The surface this antibody Fv covers on its target, a DUF4314 domain-containing protein, runs across a set of strands and spreads onto neighbouring loops and the N-terminal region. It mixes exposed hydrophobic side chains with acidic ones.

Target sequence: MIDFTLVAKLKEQYPTGTRVQLIEMSDPYPVPPLTLGTIRLVDDIGQIHVRWDNGRTLPLNVVEDHFKTIK

Starting design: VH: EVQLVQSGAEVKKPGESLKISCKGSGYDLTKAWIGWVRQMPGKGLEWMGIILLALSTTRYSPSFQGQVTISADKSISTAYLQWSSLKASDTAMYYCARLVTLDGHNTVFGYWGQGTLVTVSS VL: QSVLTQPPSVSGAPGQRVTISCTGSSSNIGAGNYVHWYQQLPGTAPKLLIYGNNNRPSGVPDRFSGSKSGTSASLAITGLQSEDEADYYCQSYLNSRGRFVFGGGTKLTVL

Folding the sequences together gives this model.
């Protein structure tokens, strides 16, 4: 059985405007750890698009990257 | 059953420009990734690139970077593939496909358009 | 490097079992990347056949099955039927940020 519910749950959990802090990003040119950002949207394949406060826009992948929400 | 409707077949001459489209048929593609896949006559499938319509963020296959332009108009749930100057070697079937994630981690080309045949000949 | 290799063609008689291989490397299939399979019937768009190595979407008969071992994946078709005559492609995801690789494709002929 195909289960599409994880993406729907991510969209509910991470609405536009949610503040996040990066812990660790798996990428050759990562956003630096501890950088703050604001969620722009969660797309239909579950990537979390962020406007980082340092101007970067690299999205988060919940499987490979670690982050936390902040107030 | 059909989520993606592509523009019709094209017959062009070398040097001409072309823009083909892939539109959601009753489906909102704003937050979708749409991919373009080339299939040359008698050949296999080649991934060309993907676009997230909402942000117009594109990722190209290295083989196609600089060779085509992928763009979108999110207001009408449409993705585009375009050439500034067609070559005879661009003769192929071009598919669009919607990415989906299954079981939370399997990202696949889940829904496919019907294809657009592009023929480039003198 | 990172190319998924499939035999160009395979054939079998009705009722028989055939397999189609998809050979990768330690940097893709051998690194744990999932393998997906697509069927392309003559004159039609591809459709998803198997995902996540061995899962069938709704509507795909259970005579289609997938497996993965080491650096290779395999599609098995049992009880071969004439409507199985098609092209078959494996596909893997090379990195988390949107790079995809298709195998070269395998034409299945039903004798």

All structures and changes in binding described here are predictions rather than measurements. Binder residues are marked HC (heavy chain) or LC (light chain), unmarked residues belong to the target, and numbering runs sequentially along each chain.

At the start, HC W33 hydrogen-bonds to D43, HC R98 forms a salt bridge with D44, and several HC side chains gather around I45. LC R97 pairs with D27 and D65. Each variant is compared with the best design so far, called the working design.

Q: Is A to V at HC position 32 predicted to be tolerated without loss of affinity?

A: No, predicted affinity falls. This CDR-H1 alanine only grazes D44, and the valine variant cannot be placed confidently on the target. A branched side chain may crowd the loop, but that is conjecture.

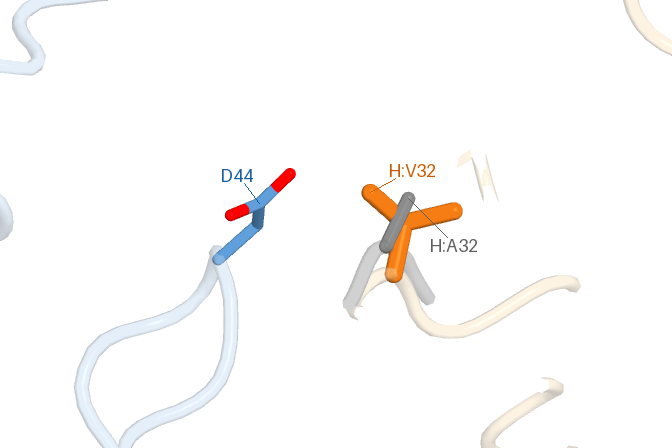
A to V at HC position 32 beside D44, with the old side chain gray, the new one orange and target residues blue. Each close-up shows one of several predicted models, with close polar atoms joined by dashes; a bond that most other predictions lack is treated as absent in the text.

Q: Evaluate L to Y at HC position 52: is the predicted binder better, worse or equivalent?

A: Worse, by prediction. The CDR-H2 leucine rests against H49. Tyrosine yields no reliable pose, perhaps because its larger ring does not fit that space.

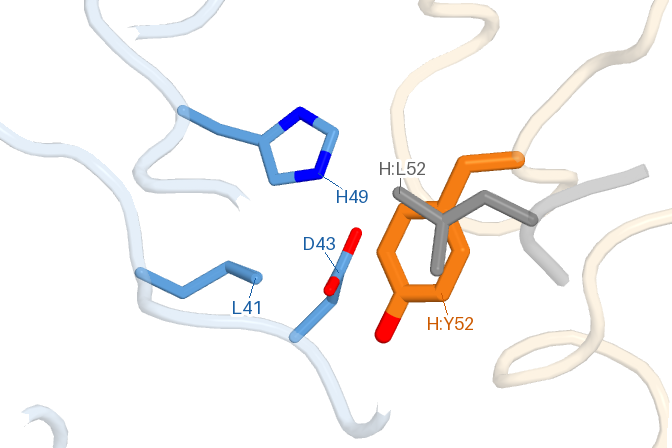
L to Y at HC position 52, with L41, D43 and H49.

Q: With R to K at HC position 59, is the variant expected to bind more strongly than the working design, or more weakly?

A: Neither; predicted binding is about equivalent, and arginine stays. This CDR-H2 residue only brushes Q47, and lysine keeps its charge, which may explain the indifference. The variant's pose is uncertain, however.

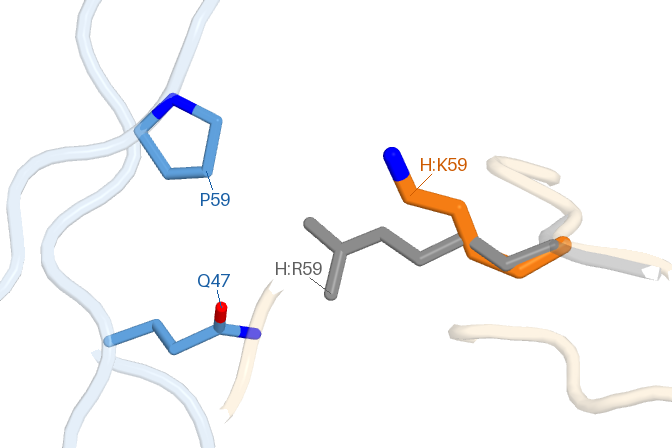
R to K at HC position 59, with Q47 and P59.

Q: With L to N at HC position 52, would the modelled binder lose grip on the target?

A: Yes, its predicted grip loosens. A polar amide replaces the leucine lying against H49, and no dependable pose emerges. Since tyrosine also fares worse, the site seems to prefer a medium-sized nonpolar side chain.

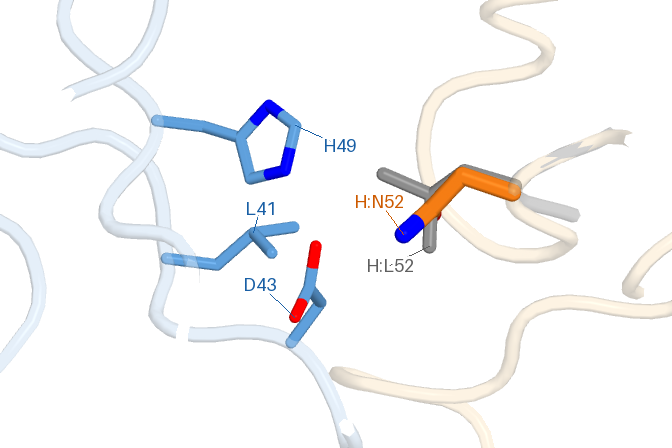
L to N at HC position 52, with the variant laid onto the earlier design's pose near L41, D43 and H49.

Q: True or false: A to G at HC position 54 strengthens predicted binding.

A: False; computed binding weakens. The alanine makes only glancing contact with L41, and the glycine variant has no trustworthy pose. Removing the methyl group may leave CDR-H2 too flexible.

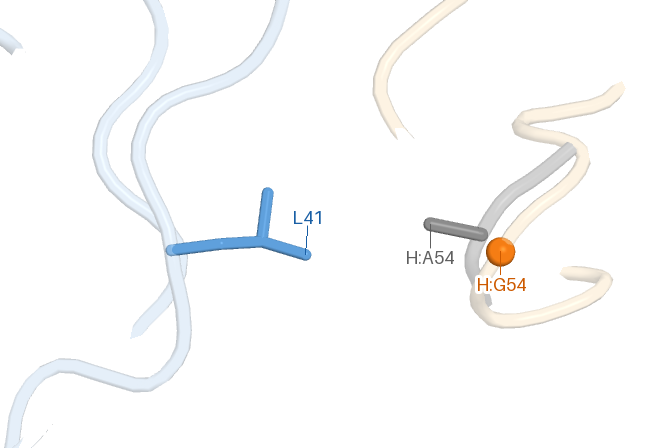
A to G at HC position 54, beside L41.

Q: What is the expected binding outcome of S to R at LC position 96?

A: Improved binding is predicted, and the change joins the working design. Serine at this CDR-L3 position scarcely reaches E64. Arginine forms salt bridges with D27, E64 and D65, hydrogen-bonds to the backbone of S26 and P59, and lies against M25, D27, L58 and P59. Its length and positive charge appear well matched to these acidic loops.

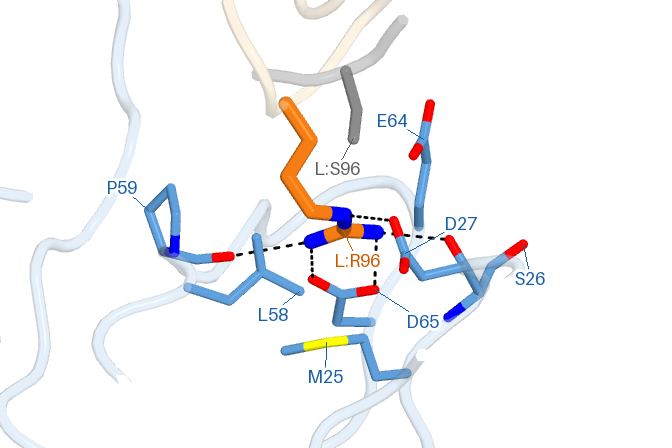
S to R at LC position 96, with the old binder laid onto the new pose near M25, S26, D27, L58, P59, E64 and D65.

Q: Is K to F at HC position 31 tolerated without loss of predicted affinity?

A: Yes, predicted affinity even improves greatly, and the change is carried forward. Both residues, in CDR-H1, touch D43 and share a backbone hydrogen bond with D44. Phenylalanine adds packing against L41, while HC L102 leaves M1. The gain could come from the new hydrophobic contact, the removal of lysine, or both.

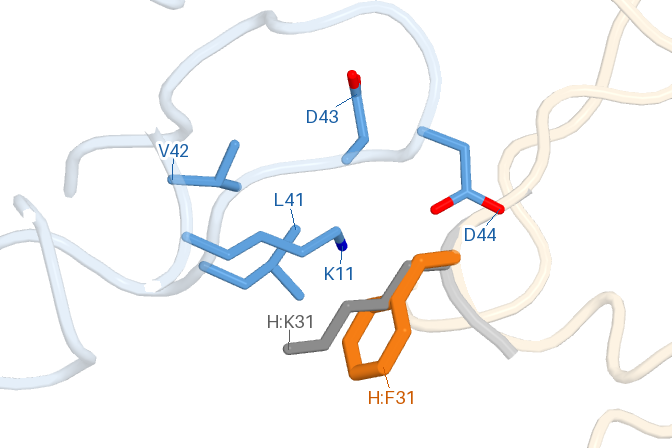
K to F at HC position 31, with K11, L41, D43 and D44.

Q: Evaluate F to D at HC position 31: is predicted binding better, worse or equivalent?

A: About equivalent in the prediction, so phenylalanine stays. Aspartate keeps the D43 contact and the backbone bond to D44. It gives up L41 and sits near the like charge of D44, but gains a salt bridge with K11. Since such different residues do similarly well, the original lysine may have been a liability, possibly through its positive charge near K11.

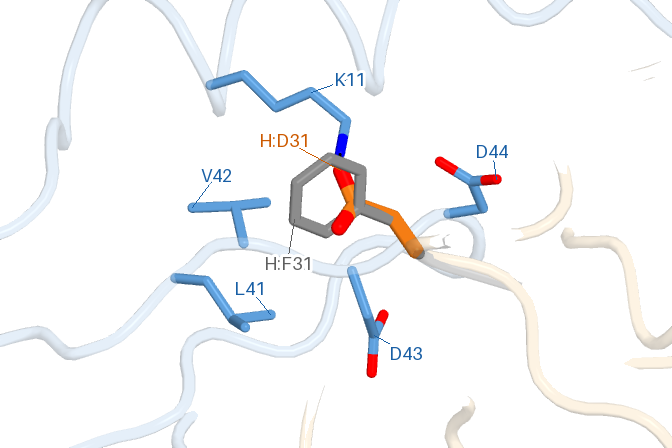
F to D at HC position 31, with K11, L41, D43 and D44.

Q: Which better describes L to F at HC position 55: a stronger predicted binder than the working design, or a weaker one?

A: A weaker one, as modelled. This CDR-H2 leucine nestles against R40, L41 and H49. Phenylalanine keeps R40 and L41 but misses H49, and HC L52 loses its contacts with D43 and H49. The ring seems to disturb its neighbour's fit as well as its own.

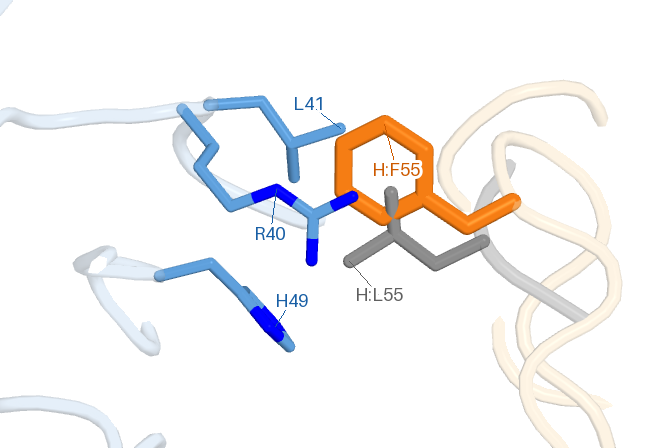
L to F at HC position 55, with R40, L41 and H49.

Q: Would R to W at LC position 97 be expected to loosen the binder's grip?

A: Yes, the modelled grip loosens. In the working design this CDR-L3 arginine pairs with D27, hydrogen-bonds to the Y29 backbone and touches L58. Tryptophan only lies against L58 and P59. The polar bonds apparently outweigh the cost of placing arginine near the positive R56.

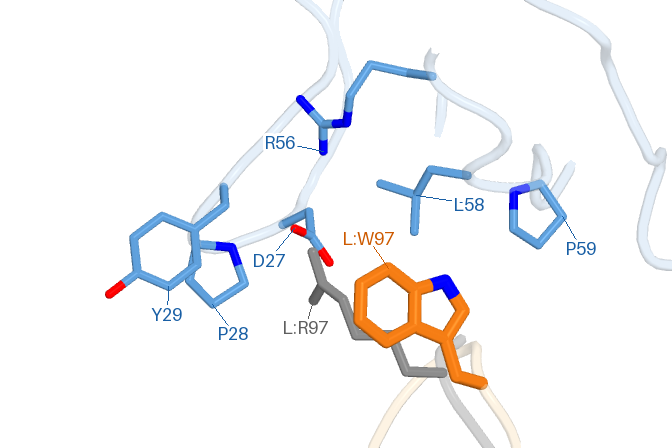
R to W at LC position 97, with D27, Y29, R56, L58 and P59.

Q: True or false: Y to G at HC position 111 improves computed binding.

A: False; predicted binding gets weaker. The CDR-H3 tyrosine leans on I2, whereas glycine makes no lasting contact with the target. Lost hydrophobic packing is a likely cause, and a more flexible loop may contribute.

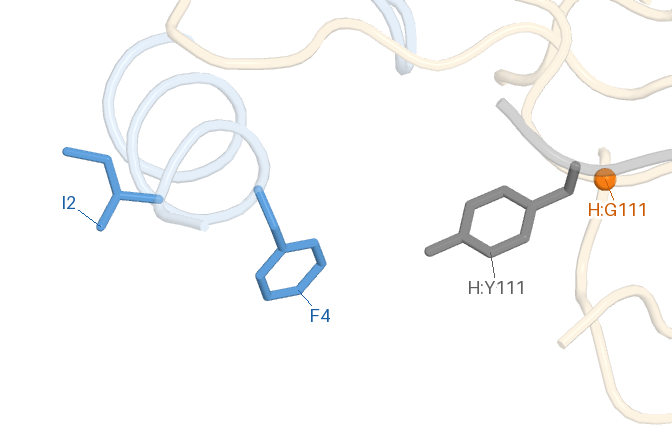
Y to G at HC position 111, with I2 and F4.

Q: What binding outcome is expected from R to T at LC position 96?

A: Diminished binding is expected. Threonine touches and hydrogen-bonds to E64, but forfeits arginine's salt bridges with D27 and D65, its bonds to the target backbone, and its packing with M25 and L58. LC R97 picks up D65 and the P59 backbone and escapes the charge of R56, which apparently does not compensate.

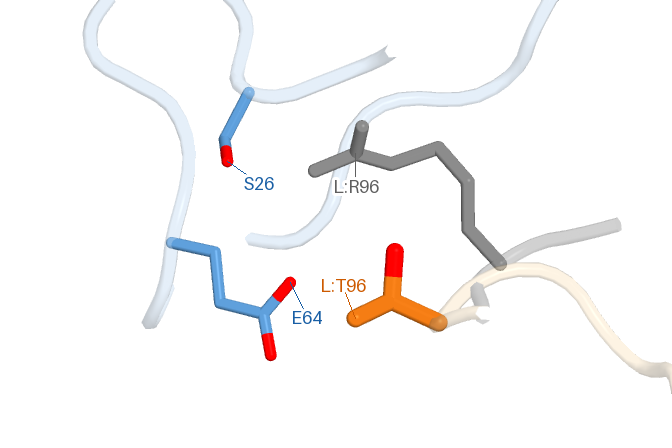
R to T at LC position 96, with the old binder laid onto the new pose near S26 and E64.

Q: Is L to H at HC position 55 expected to be tolerated without loss of affinity?

A: No, predicted affinity drops sharply. Like phenylalanine, histidine retains R40 and L41 but loses H49, and HC L52 again parts from D43 and H49. LC R96 gains some packing against D27. Both rings seem to fit poorly, and histidine's greater polarity may explain its larger penalty.

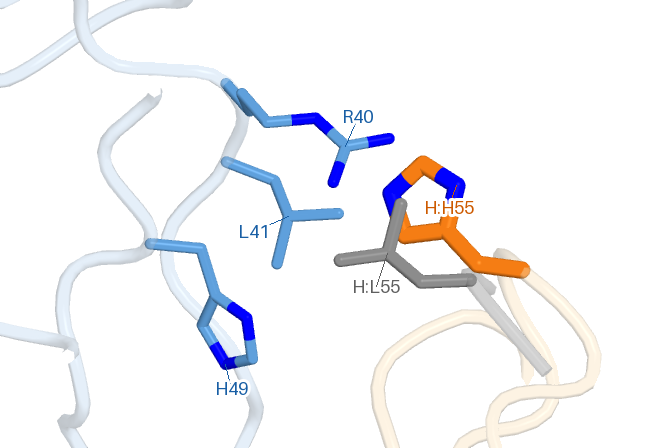
L to H at HC position 55, with R40, L41 and H49.

Q: Evaluate R to S at LC position 96: is the modelled binder better, worse or equivalent?

A: Worse, as predicted. The restored serine only skims S26, D27 and E64, and arginine's network disappears. LC R97 again takes up D65 and avoids R56, and HC Y111 gains a hydrogen bond to the I2 backbone. As with threonine, a short neutral side chain seems unable to span these acidic loops.

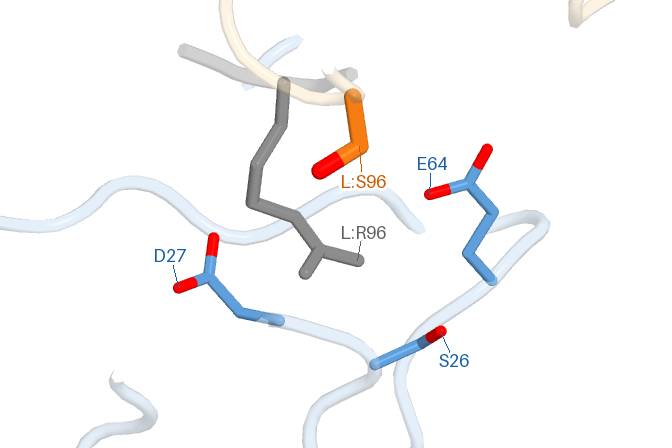
R to S at LC position 96, with the old binder laid onto the new pose near S26, D27 and E64.

Q: Does T to D at HC position 107 give a stronger predicted binder than the working design, or a weaker one?

A: A far weaker one, by prediction. The CDR-H3 threonine lightly touches I45, while aspartate holds no stable target contact. HC T101 loses its packing with I45 and forms a backbone bond to D3, HC L102 meets M1, and HC N106 settles against I45. This suggests that a charge beside hydrophobic I45 rearranges the loop, costing much more than one light contact.

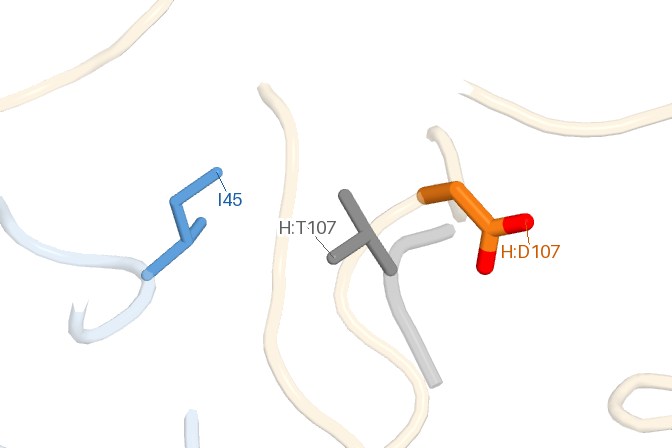
T to D at HC position 107, beside I45.

Q: With T to L at HC position 101, would the binder be predicted to lose grip?

A: No, its computed grip tightens, and the change enters the working design. The CDR-H3 threonine lies against I45 and hydrogen-bonds to its backbone. Leucine keeps the packing without the bond, and HC L102 loses contact with I2. The contacts alone do not explain the gain, though leucine may bury more nonpolar surface.

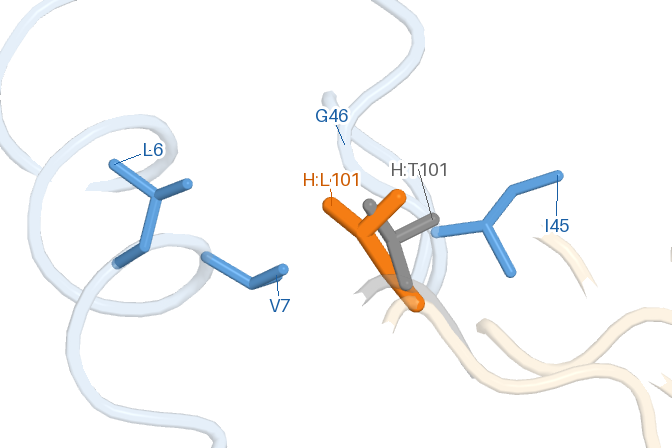
T to L at HC position 101, with L6, V7, I45 and G46.

Q: True or false: H to Y at HC position 105 strengthens modelled binding.

A: False; predicted binding is essentially unchanged, and histidine stays. Neither residue engages the target consistently from this part of CDR-H3, which probably explains the tolerance. Elsewhere, HC L102 regains I2 and LC R97 loses its bond to the Y29 backbone.

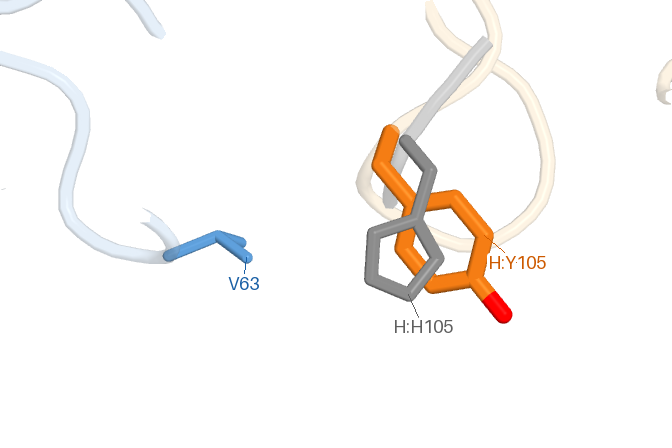
H to Y at HC position 105, with V63.

Q: What is the expected binding outcome of G to D at HC position 104?

A: Predicted binding diminishes, so glycine stays. Both residues, in CDR-H3, only graze L6 and V63, but with aspartate HC L99 loses its packing against I45. The loop may need glycine's backbone freedom, or the charge may be unwelcome beside nonpolar residues.

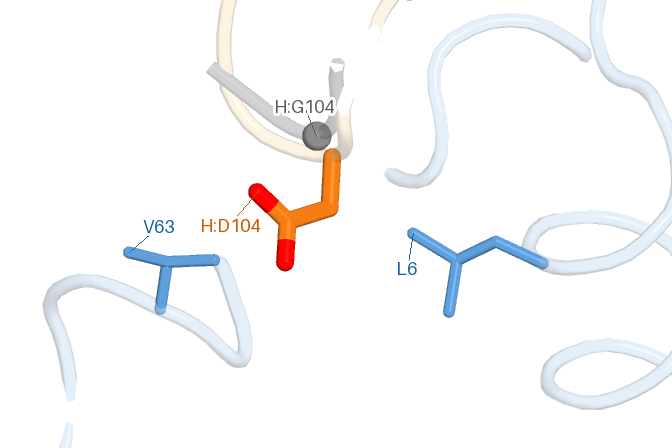
G to D at HC position 104, with L6 and V63.

The best design overall combines S to R at LC position 96, K to F at HC position 31 and T to L at HC position 101. It is predicted to bind far better than the start, with a confidently modelled interface.

Final design: VH: EVQLVQSGAEVKKPGESLKISCKGSGYDLTFAWIGWVRQMPGKGLEWMGIILLALSTTRYSPSFQGQVTISADKSISTAYLQWSSLKASDTAMYYCARLVLLDGHNTVFGYWGQGTLVTVSS VL: QSVLTQPPSVSGAPGQRVTISCTGSSSNIGAGNYVHWYQQLPGTAPKLLIYGNNNRPSGVPDRFSGSKSGTSASLAITGLQSEDEADYYCQSYLNRRGRFVFGGGTKLTVL

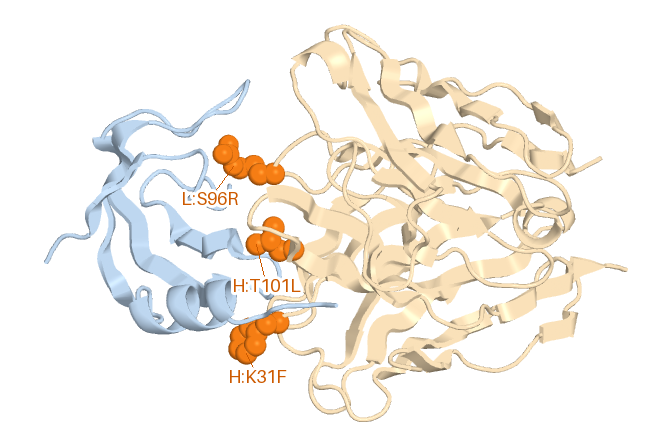
The final complex, with the target pale blue, the binder pale orange and side chains that differ from the start as orange spheres.

Against this target, the predictions favor arginines at LC positions 96 and 97, facing the acidic loops that carry D27, E64 and D65. Around I45 they favor uncharged, largely hydrophobic cover from HC W33, HC L99, HC L101 and HC T107. The hydrogen bond from HC W33 to D43 and the salt bridge from HC R98 to D44 appear in both the starting and final designs, though no variant tests them. Leucines suit HC positions 52 and 55 beside H49, tyrosine suits HC position 111 against I2, and HC position 31 accepts either phenylalanine against L41 or aspartate paired with K11.

The predictions disfavor lysine at HC position 31, valine at HC position 32, rings at HC positions 52 and 55, asparagine at HC position 52, and glycine at HC positions 54 and 111. They also count against trading either LC arginine for the neutral residues tried, and against aspartate at HC position 104 or, especially, 107.